# A minibinder on the surface of ribosomal protein uL23

We begin with an 87-residue minibinder that lays its third helix across its target, large ribosomal subunit protein uL23 from the Microgenomates group. Every structure and outcome here is a prediction, with no experiment behind it.

Target: MIIKKPLITEKTLKETALNRYTFLVDPQATKGQIKSEVESLFKVNVVGVKTSLYKPRRFRSARTGHYRQSRSYKKAIVELKPKQSIKYFETK

Starting design: SAREFERITRRLERRFNYEIRRARSPREKLRIAKRFKALVERLMQRVKDAGVRSLRLIALLIFLIFDPMVVEHEMERALRRIAAANQ

Backbone model:
């Protein structure tokens, strides 16, 4: 599954009023893959996807000399077709 | 008080994560998520009645709705692959 979880902050909750929804996704996921998965999972139409890569700090292994990433994250902001919504983000 | 609600929320979150890690099947994960969703919904109502807003609790509730959807979606995809292979 490309989509890992919804990213919920005060900012991302406010952006749902602008029909934009934010998720943490597989760092190797493409915009097209993200669009397809969101459409399939939520039964909506996606008109735009923006992504940002997060890289955690690298750690050098004392044993091997290799840098090890603890975890990579990608943030995806998905815009839906007008009049469509993901109702689960509209909790009061 | 808002601090007490946050403590309860953190405890629920930790217990949920613990039980999910130990779950051995998708069906067990769905049962766990459903139980915790009910607990979180009740706490959310108490928090709202007290005039408090908790971002942590909102995020937990949304995740508890989202996680079963993903599990069910993956199960549906698996069944479709089996059906296609039998044709």
């Amino acid at each position: 599954m490309i989509i890992k979880k919804p990213l919920i902050t005060e900012k991302t909750l406010k952006e749902t009023a602008l029909n934009r929804y934010t998720f943490l996704v597989d760092p190797q996921a493409t915009k097209g893959q993200i669009k397809s998965e969101v459409e399939s999972l939520f039964k909506v139409n996606v008109v735009g996807v923006k992504t940002s890569l997060y890289k955690p700090r690298r750690f050098r292994s004392a044993r091997t000399g290799h840098y090890r990433q603890s975890r990579s994250y990608k943030k995806a902001i998905v815009e839906l077709k007008p009049k469509q919504s993901i109702k689960y983000f509209e909790t009061k | 008080s808002a601090r007490e609600f946050e403590r309860i929320t953190r405890r629920l979150e930790r217990r949920f994560n613990y039980e999910i890690r130990r779950a051995r099947s998708p069906r067990e994960k769905l049962r766990i998520a459903k139980r915790f969703k009910a607990l979180v919904e009740r706490l959310m109502q108490r928090v709202k009645d007290a005039g408090v807003r908790s971002l942590r609790l909102i995020a937990l509730l949304i995740f508890l709705i989202f996680d079963p959807m993903v599990v069910e979606h993956e199960m549906e995809r698996a069944l479709r692959r089996i059906a296609a292979a039998n044709q």

Near one end of that helix, the binder's Leu55, Ile58 and Ala59 meet the target between Ile8 and Leu13. In the middle, its Ile62, Phe66 and Met69 cover a hydrophobic patch that includes the target's Pro6, Phe42 and Tyr88. Farther along, its Val70, His73 and Glu74 gather around the target's Met1.

## Along the binding face

Our first variant is M44E/A59D. The binder's Met44, in helix 2, has no regular partner, while Ala59 rests on the target's Ile8. The pair is predicted to be tolerated, ranking about level, so the start remains the running best. Asp59 still meets Ile8, and Glu44 grazes the target's Tyr88. Perhaps both sites see enough water to accommodate a charge.

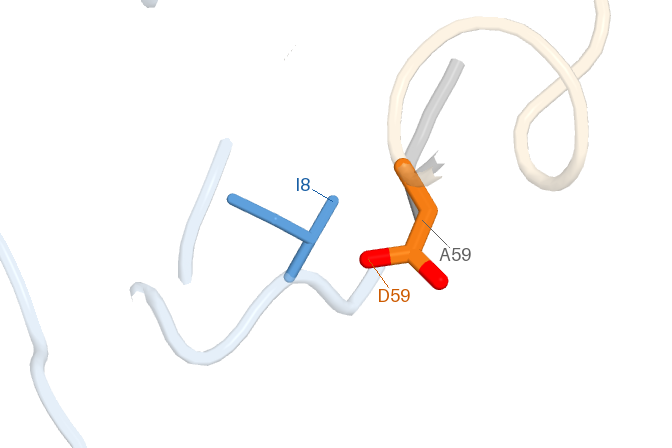
A59D beside the target's Ile8, with the old side chain gray, the new one orange and the target blue. In every panel, a dashed line is a polar contact in that particular model; only those that persist from model to model count as bonds in the text.

F63Y/M69A changes Phe63, which lies against the target's Lys5, and Met69, which touches its Phe42 and Tyr88. This ranks far worse, and the binder cannot be placed reliably. Alanine may leave a hydrophobic gap, though we cannot separate that from tyrosine's added hydroxyl.

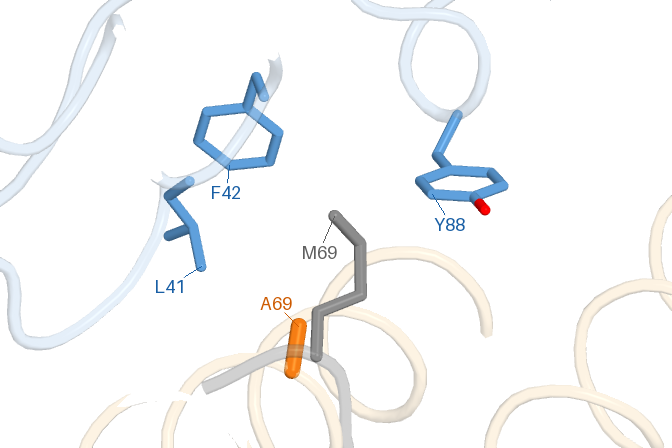
M69A with the target's Leu41, Phe42 and Tyr88.

Now take R53H/F66E. Arg53, in a binder loop, forms a salt bridge with the target's Glu10, and Phe66 nestles among target residues Ile3, Lys5, Pro6, Leu41 and Phe42. The predicted loss is large, with no trustworthy pose. Burying a carboxylate there is probably costly, and giving up arginine may add to the cost.

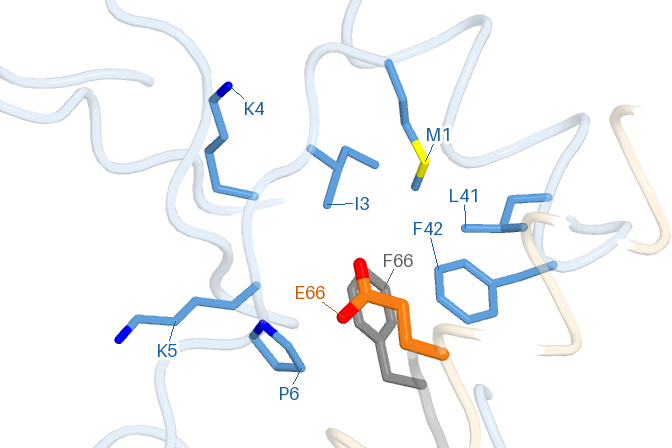
F66E among the target's Ile3, Pro6, Leu41 and Phe42.

In A59P/E74S, we replace Ala59, on the target's Ile8, and Glu74, which touches the target's Met1 near its similarly charged Glu37. The variant comes out far behind in the prediction, its placement uncertain. Proline could disturb the helix here, but either change might be responsible.

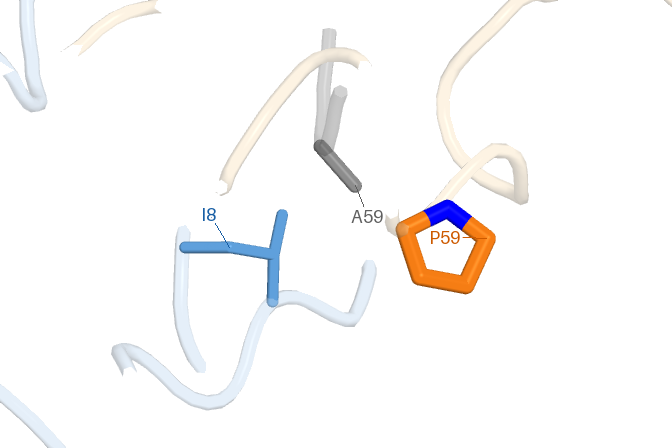
A59P, laid onto the earlier pose, by the target's Ile8.

L55Y/F66S alters Leu55, which meets the target's Thr9 and Glu10, along with Phe66 in the hydrophobic patch. It ranks worse and yields no dependable pose. Serine likely leaves the ring's space empty, although tyrosine may contribute too.

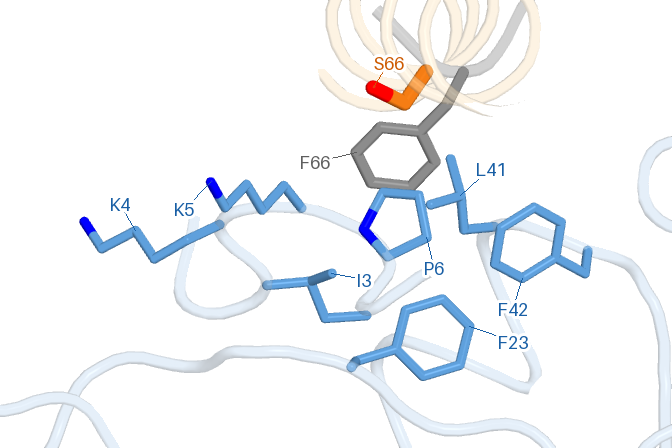
F66S facing the target's Pro6, Phe23, Leu41 and Phe42.

Consider L61M/I65A, where Leu61 has no lasting target contact and Ile65 leans on the target's Tyr88. Together they are predicted to be damaging. Ala65 still reaches Tyr88, but the binder's Phe63 leaves the target's Lys5. Thinner coverage of the tyrosine is one plausible cause. We still carry the starting design.

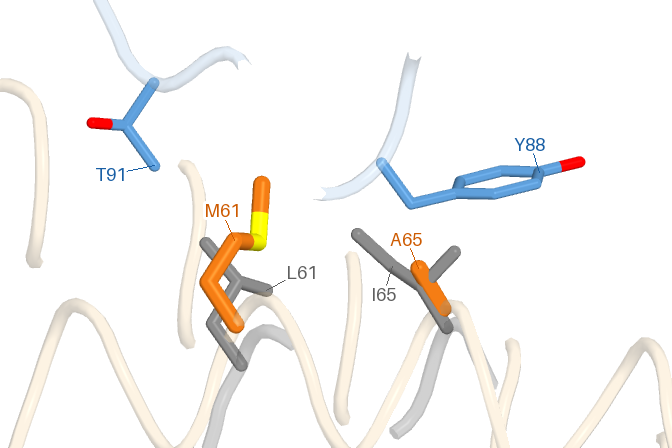
I65A and L61M with the target's Tyr88 and Thr91.

## Around the target's Pro6 and Tyr88

F63P puts proline into helix 3, replacing the ring that lies on the target's Lys5. The predicted gain is large, and this becomes the running best. Pro63 only brushes the target's Pro6. Meanwhile the binder's Glu41 and Met44 settle against the target's Tyr88, Glu41 with a hydrogen bond, and its Arg53 loses the salt bridge. Proline usually strains a helix, but shedding the bulky ring may let the binder seat itself with helix 2 engaged.

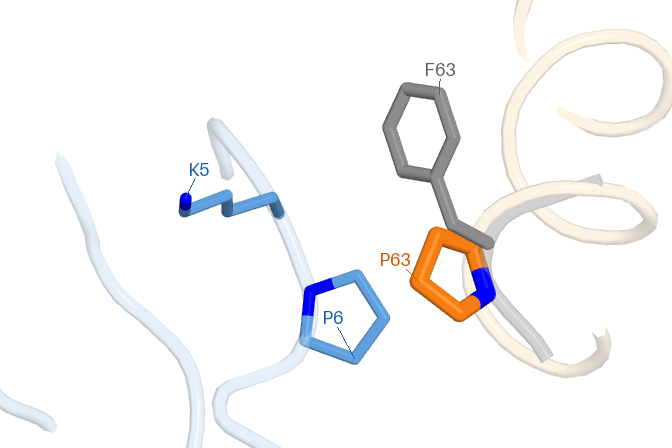
F63P next to the target's Lys5 and Pro6.

On that background comes E41D/A59I, changing the binder's partners for target residues Tyr88 and Ile8. It comes out behind in the prediction. Ile59 reaches both Ile8 and Glu10 on the target, while Asp41 loses the hydrogen bond and scarcely meets Tyr88, which may be the trouble.

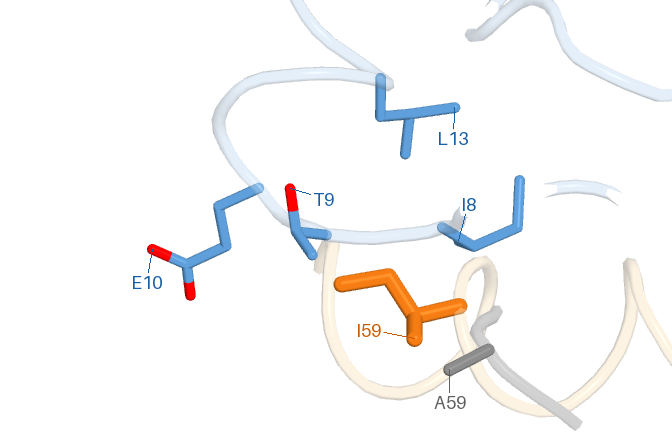
A59I with the target's Ile8, Thr9, Glu10 and Leu13.

What about E41D alone, shortening the side chain that bonds to the target's Tyr88? This also ranks worse. Asp41 again hardly reaches the ring, although the binder's Ile62 now touches it. Since the charge is unchanged, glutamate's length seems to be what matters.

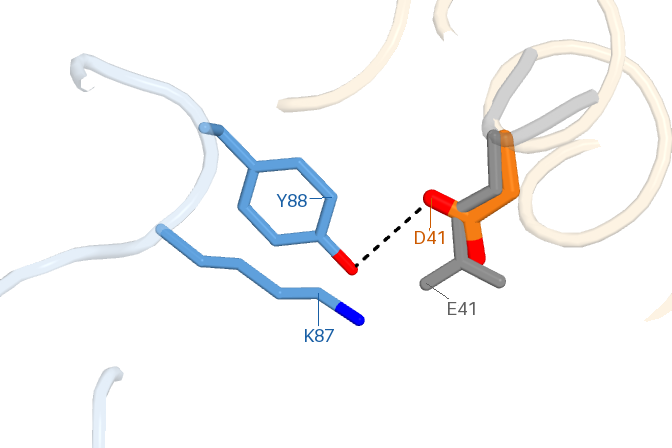
E41D near the target's Lys87 and Tyr88.

P68V replaces a helix 3 proline that has no consistent contact with the target. It ranks better and joins F63P in the running best. Val68 stays off the target too, but the binder's Pro63 now rests on the target's Pro6, and its Leu55 releases the target's Glu10. Restoring a backbone hydrogen bond donor may steady the helix.

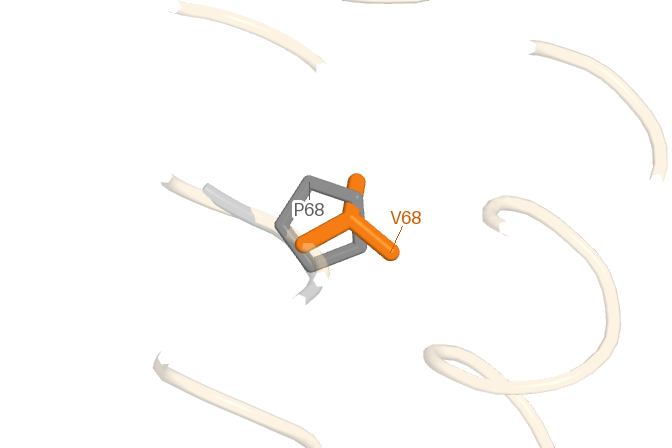
P68V, with no target residue near enough to draw.

## The two ends of the interface

E74M exchanges the binder's acid beside the target's Met1 for a hydrophobic chain. We get a predicted loss. Met74 keeps that contact, but the binder's Leu55, Ala59 and Pro63 lose their packing against the target's Thr9, Ile8 and Pro6, with Leu55 moving to its Leu13. That suggests a shift along the whole helix.

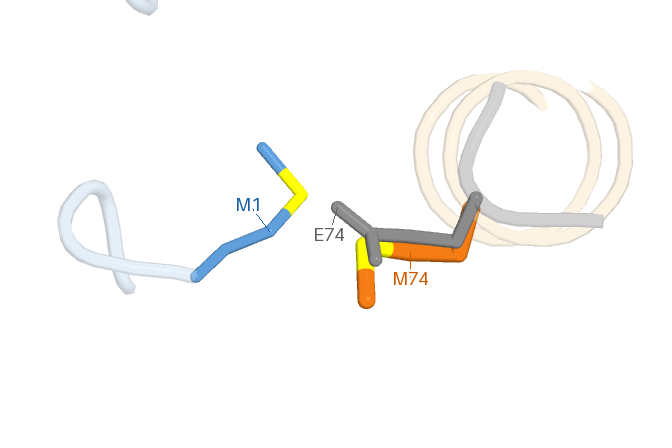
E74M beside the target's Met1.

V70M lengthens a binder residue that now touches the target's Met1 and Leu41. The change is predicted to be damaging. Met70 keeps only Met1, and the binder's Leu55 slips off the target's Thr9. Room at position 70 may be limited.

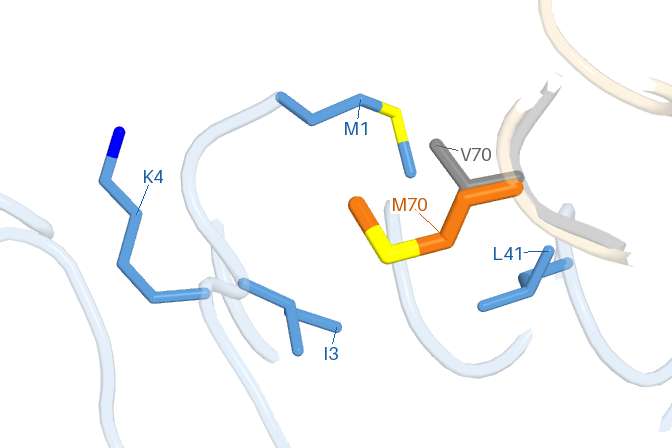
V70M with the target's Met1, Ile3, Lys4 and Leu41.

K37D/L55I reverses the charge of Lys37, which skims the target's Tyr88 from helix 2, and reshapes Leu55, on the target's Thr9. The variant ranks far worse. Yet Asp37 gains a salt bridge to the target's Lys87 and hydrogen bonds to Tyr88. Ile55 moves to the target's Glu10 and Leu13, while the binder's Pro63 and Glu74 lose their packing. The new polar bonds apparently do not make up for the altered seating.

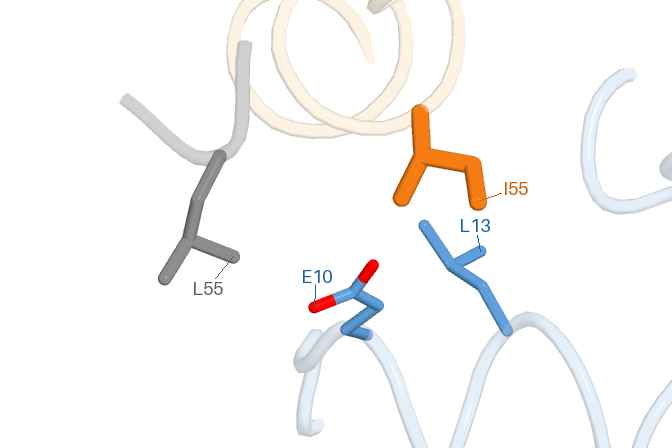
L55I near the target's Glu10 and Leu13, with the old binder laid onto the new pose.

## Around the target's Leu41 and Phe42

M69R brings a charge to the binder position touching the target's Phe42 and Tyr88. The prediction puts it behind. Arg69 hydrogen bonds to the backbone of the target's Leu41 but gives up Phe42, and the binder's Glu41 loses its bond to Tyr88. This aromatic surface probably suits an uncharged chain better.

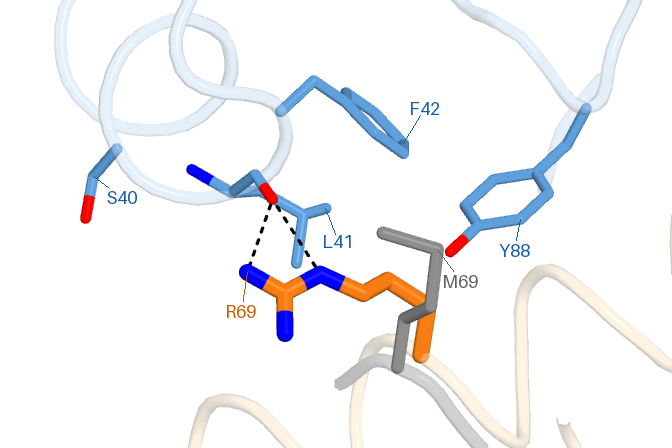
M69R among the target's Ser40, Leu41, Phe42 and Tyr88.

P63N/V70S places polar residues where Pro63 meets the target's Pro6 and Ile8, and Val70 its Met1 and Leu41. The pair is predicted to be advantageous, and both enter the running best. Asn63 lightly touches the target's Lys5 and Pro6, and Ser70 stays on Met1. The binder's Glu74 gains a hydrogen bond to Met1's backbone, while its His73 loses one to the target's Ser40. Removing proline may relax the helix, or serine may allow a closer approach; we cannot assign the credit.

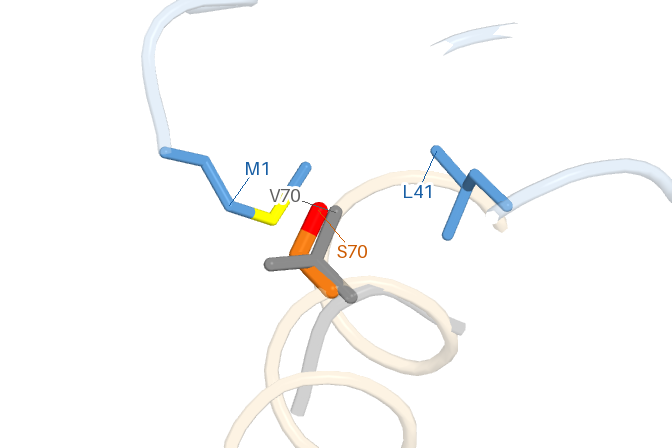
V70S with the target's Met1 and Leu41.

M69F/S70W puts aromatic rings in place of Met69, on the target's Phe42 and Tyr88, and Ser70, on its Met1. A large predicted loss follows. Both rings reach the target's Leu41, but Phe69 lacks the Tyr88 contact, and the binder's Phe66 leaves the target's Ile3 and Lys4. The combined bulk may push the helix out of position.

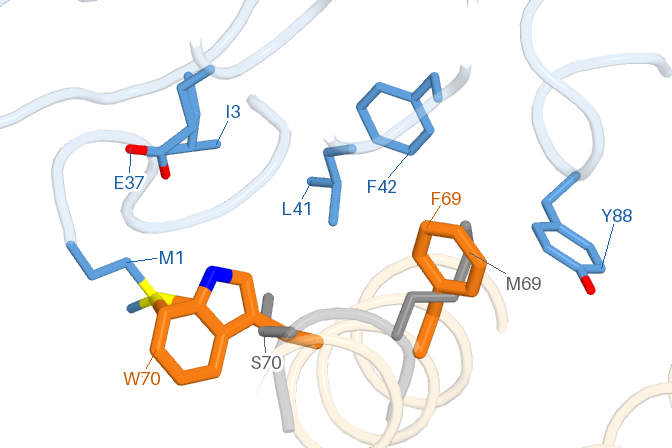
M69F and S70W with the target's Met1, Leu41, Phe42 and Tyr88.

F66M substitutes a flexible chain for the ring now enclosed by the target's Ile3 through Pro6, Phe23, Leu41 and Phe42. It ranks worse. Met66 retains only Pro6, Phe23 and Phe42, suggesting that this pocket needs the ring's shape as well as its hydrophobicity.

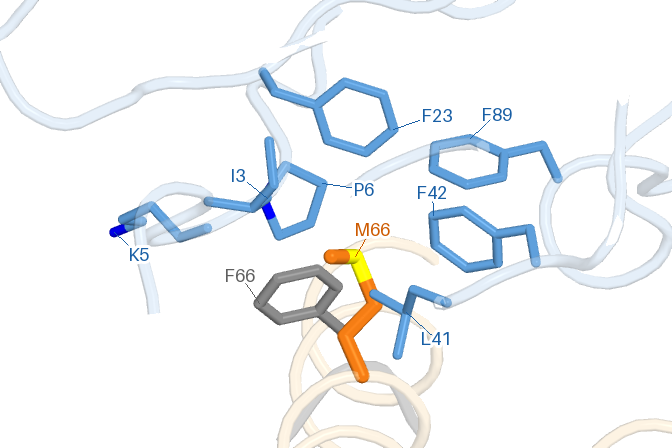
F66M amid the target's Ile3, Pro6, Phe23, Leu41 and Phe42.

## The whole interface

The best design overall carries F63N/P68V/V70S and comes out far ahead of the start in the prediction.

Final design: SAREFERITRRLERRFNYEIRRARSPREKLRIAKRFKALVERLMQRVKDAGVRSLRLIALLINLIFDVMSVEHEMERALRRIAAANQ

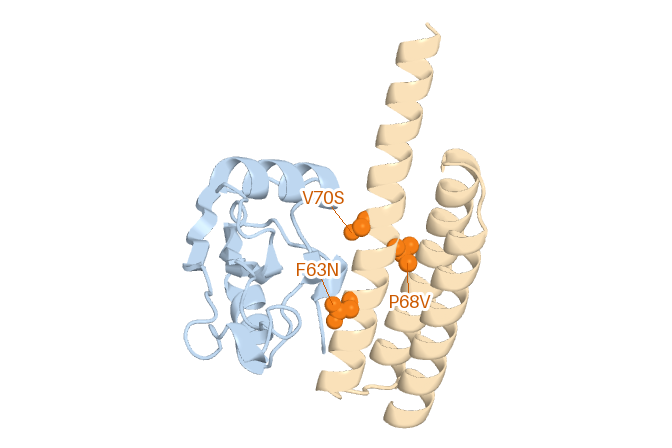
The final complex, with the target pale blue, the binder pale orange and changed side chains as orange spheres.

So what does this target want? The predictions favor a hydrophobic center on helix 3: Phe66 filling the pocket by the target's Pro6 and Phe42, Ile62 beside it, and Ile65 and a flexible Met69 against the target's Tyr88. From helix 2, they favor a glutamate at 41, long enough to bond to that tyrosine.

Around this center, they prefer modest side chains at binder positions 63 and 70, valine over proline at 68, and glutamate over methionine at 74. They argue against charge or reduced size at 66 and 69, and against bulk at 70, though some of that evidence comes from paired changes. Extra polar bonds bring no predicted benefit when they come at the expense of the central packing.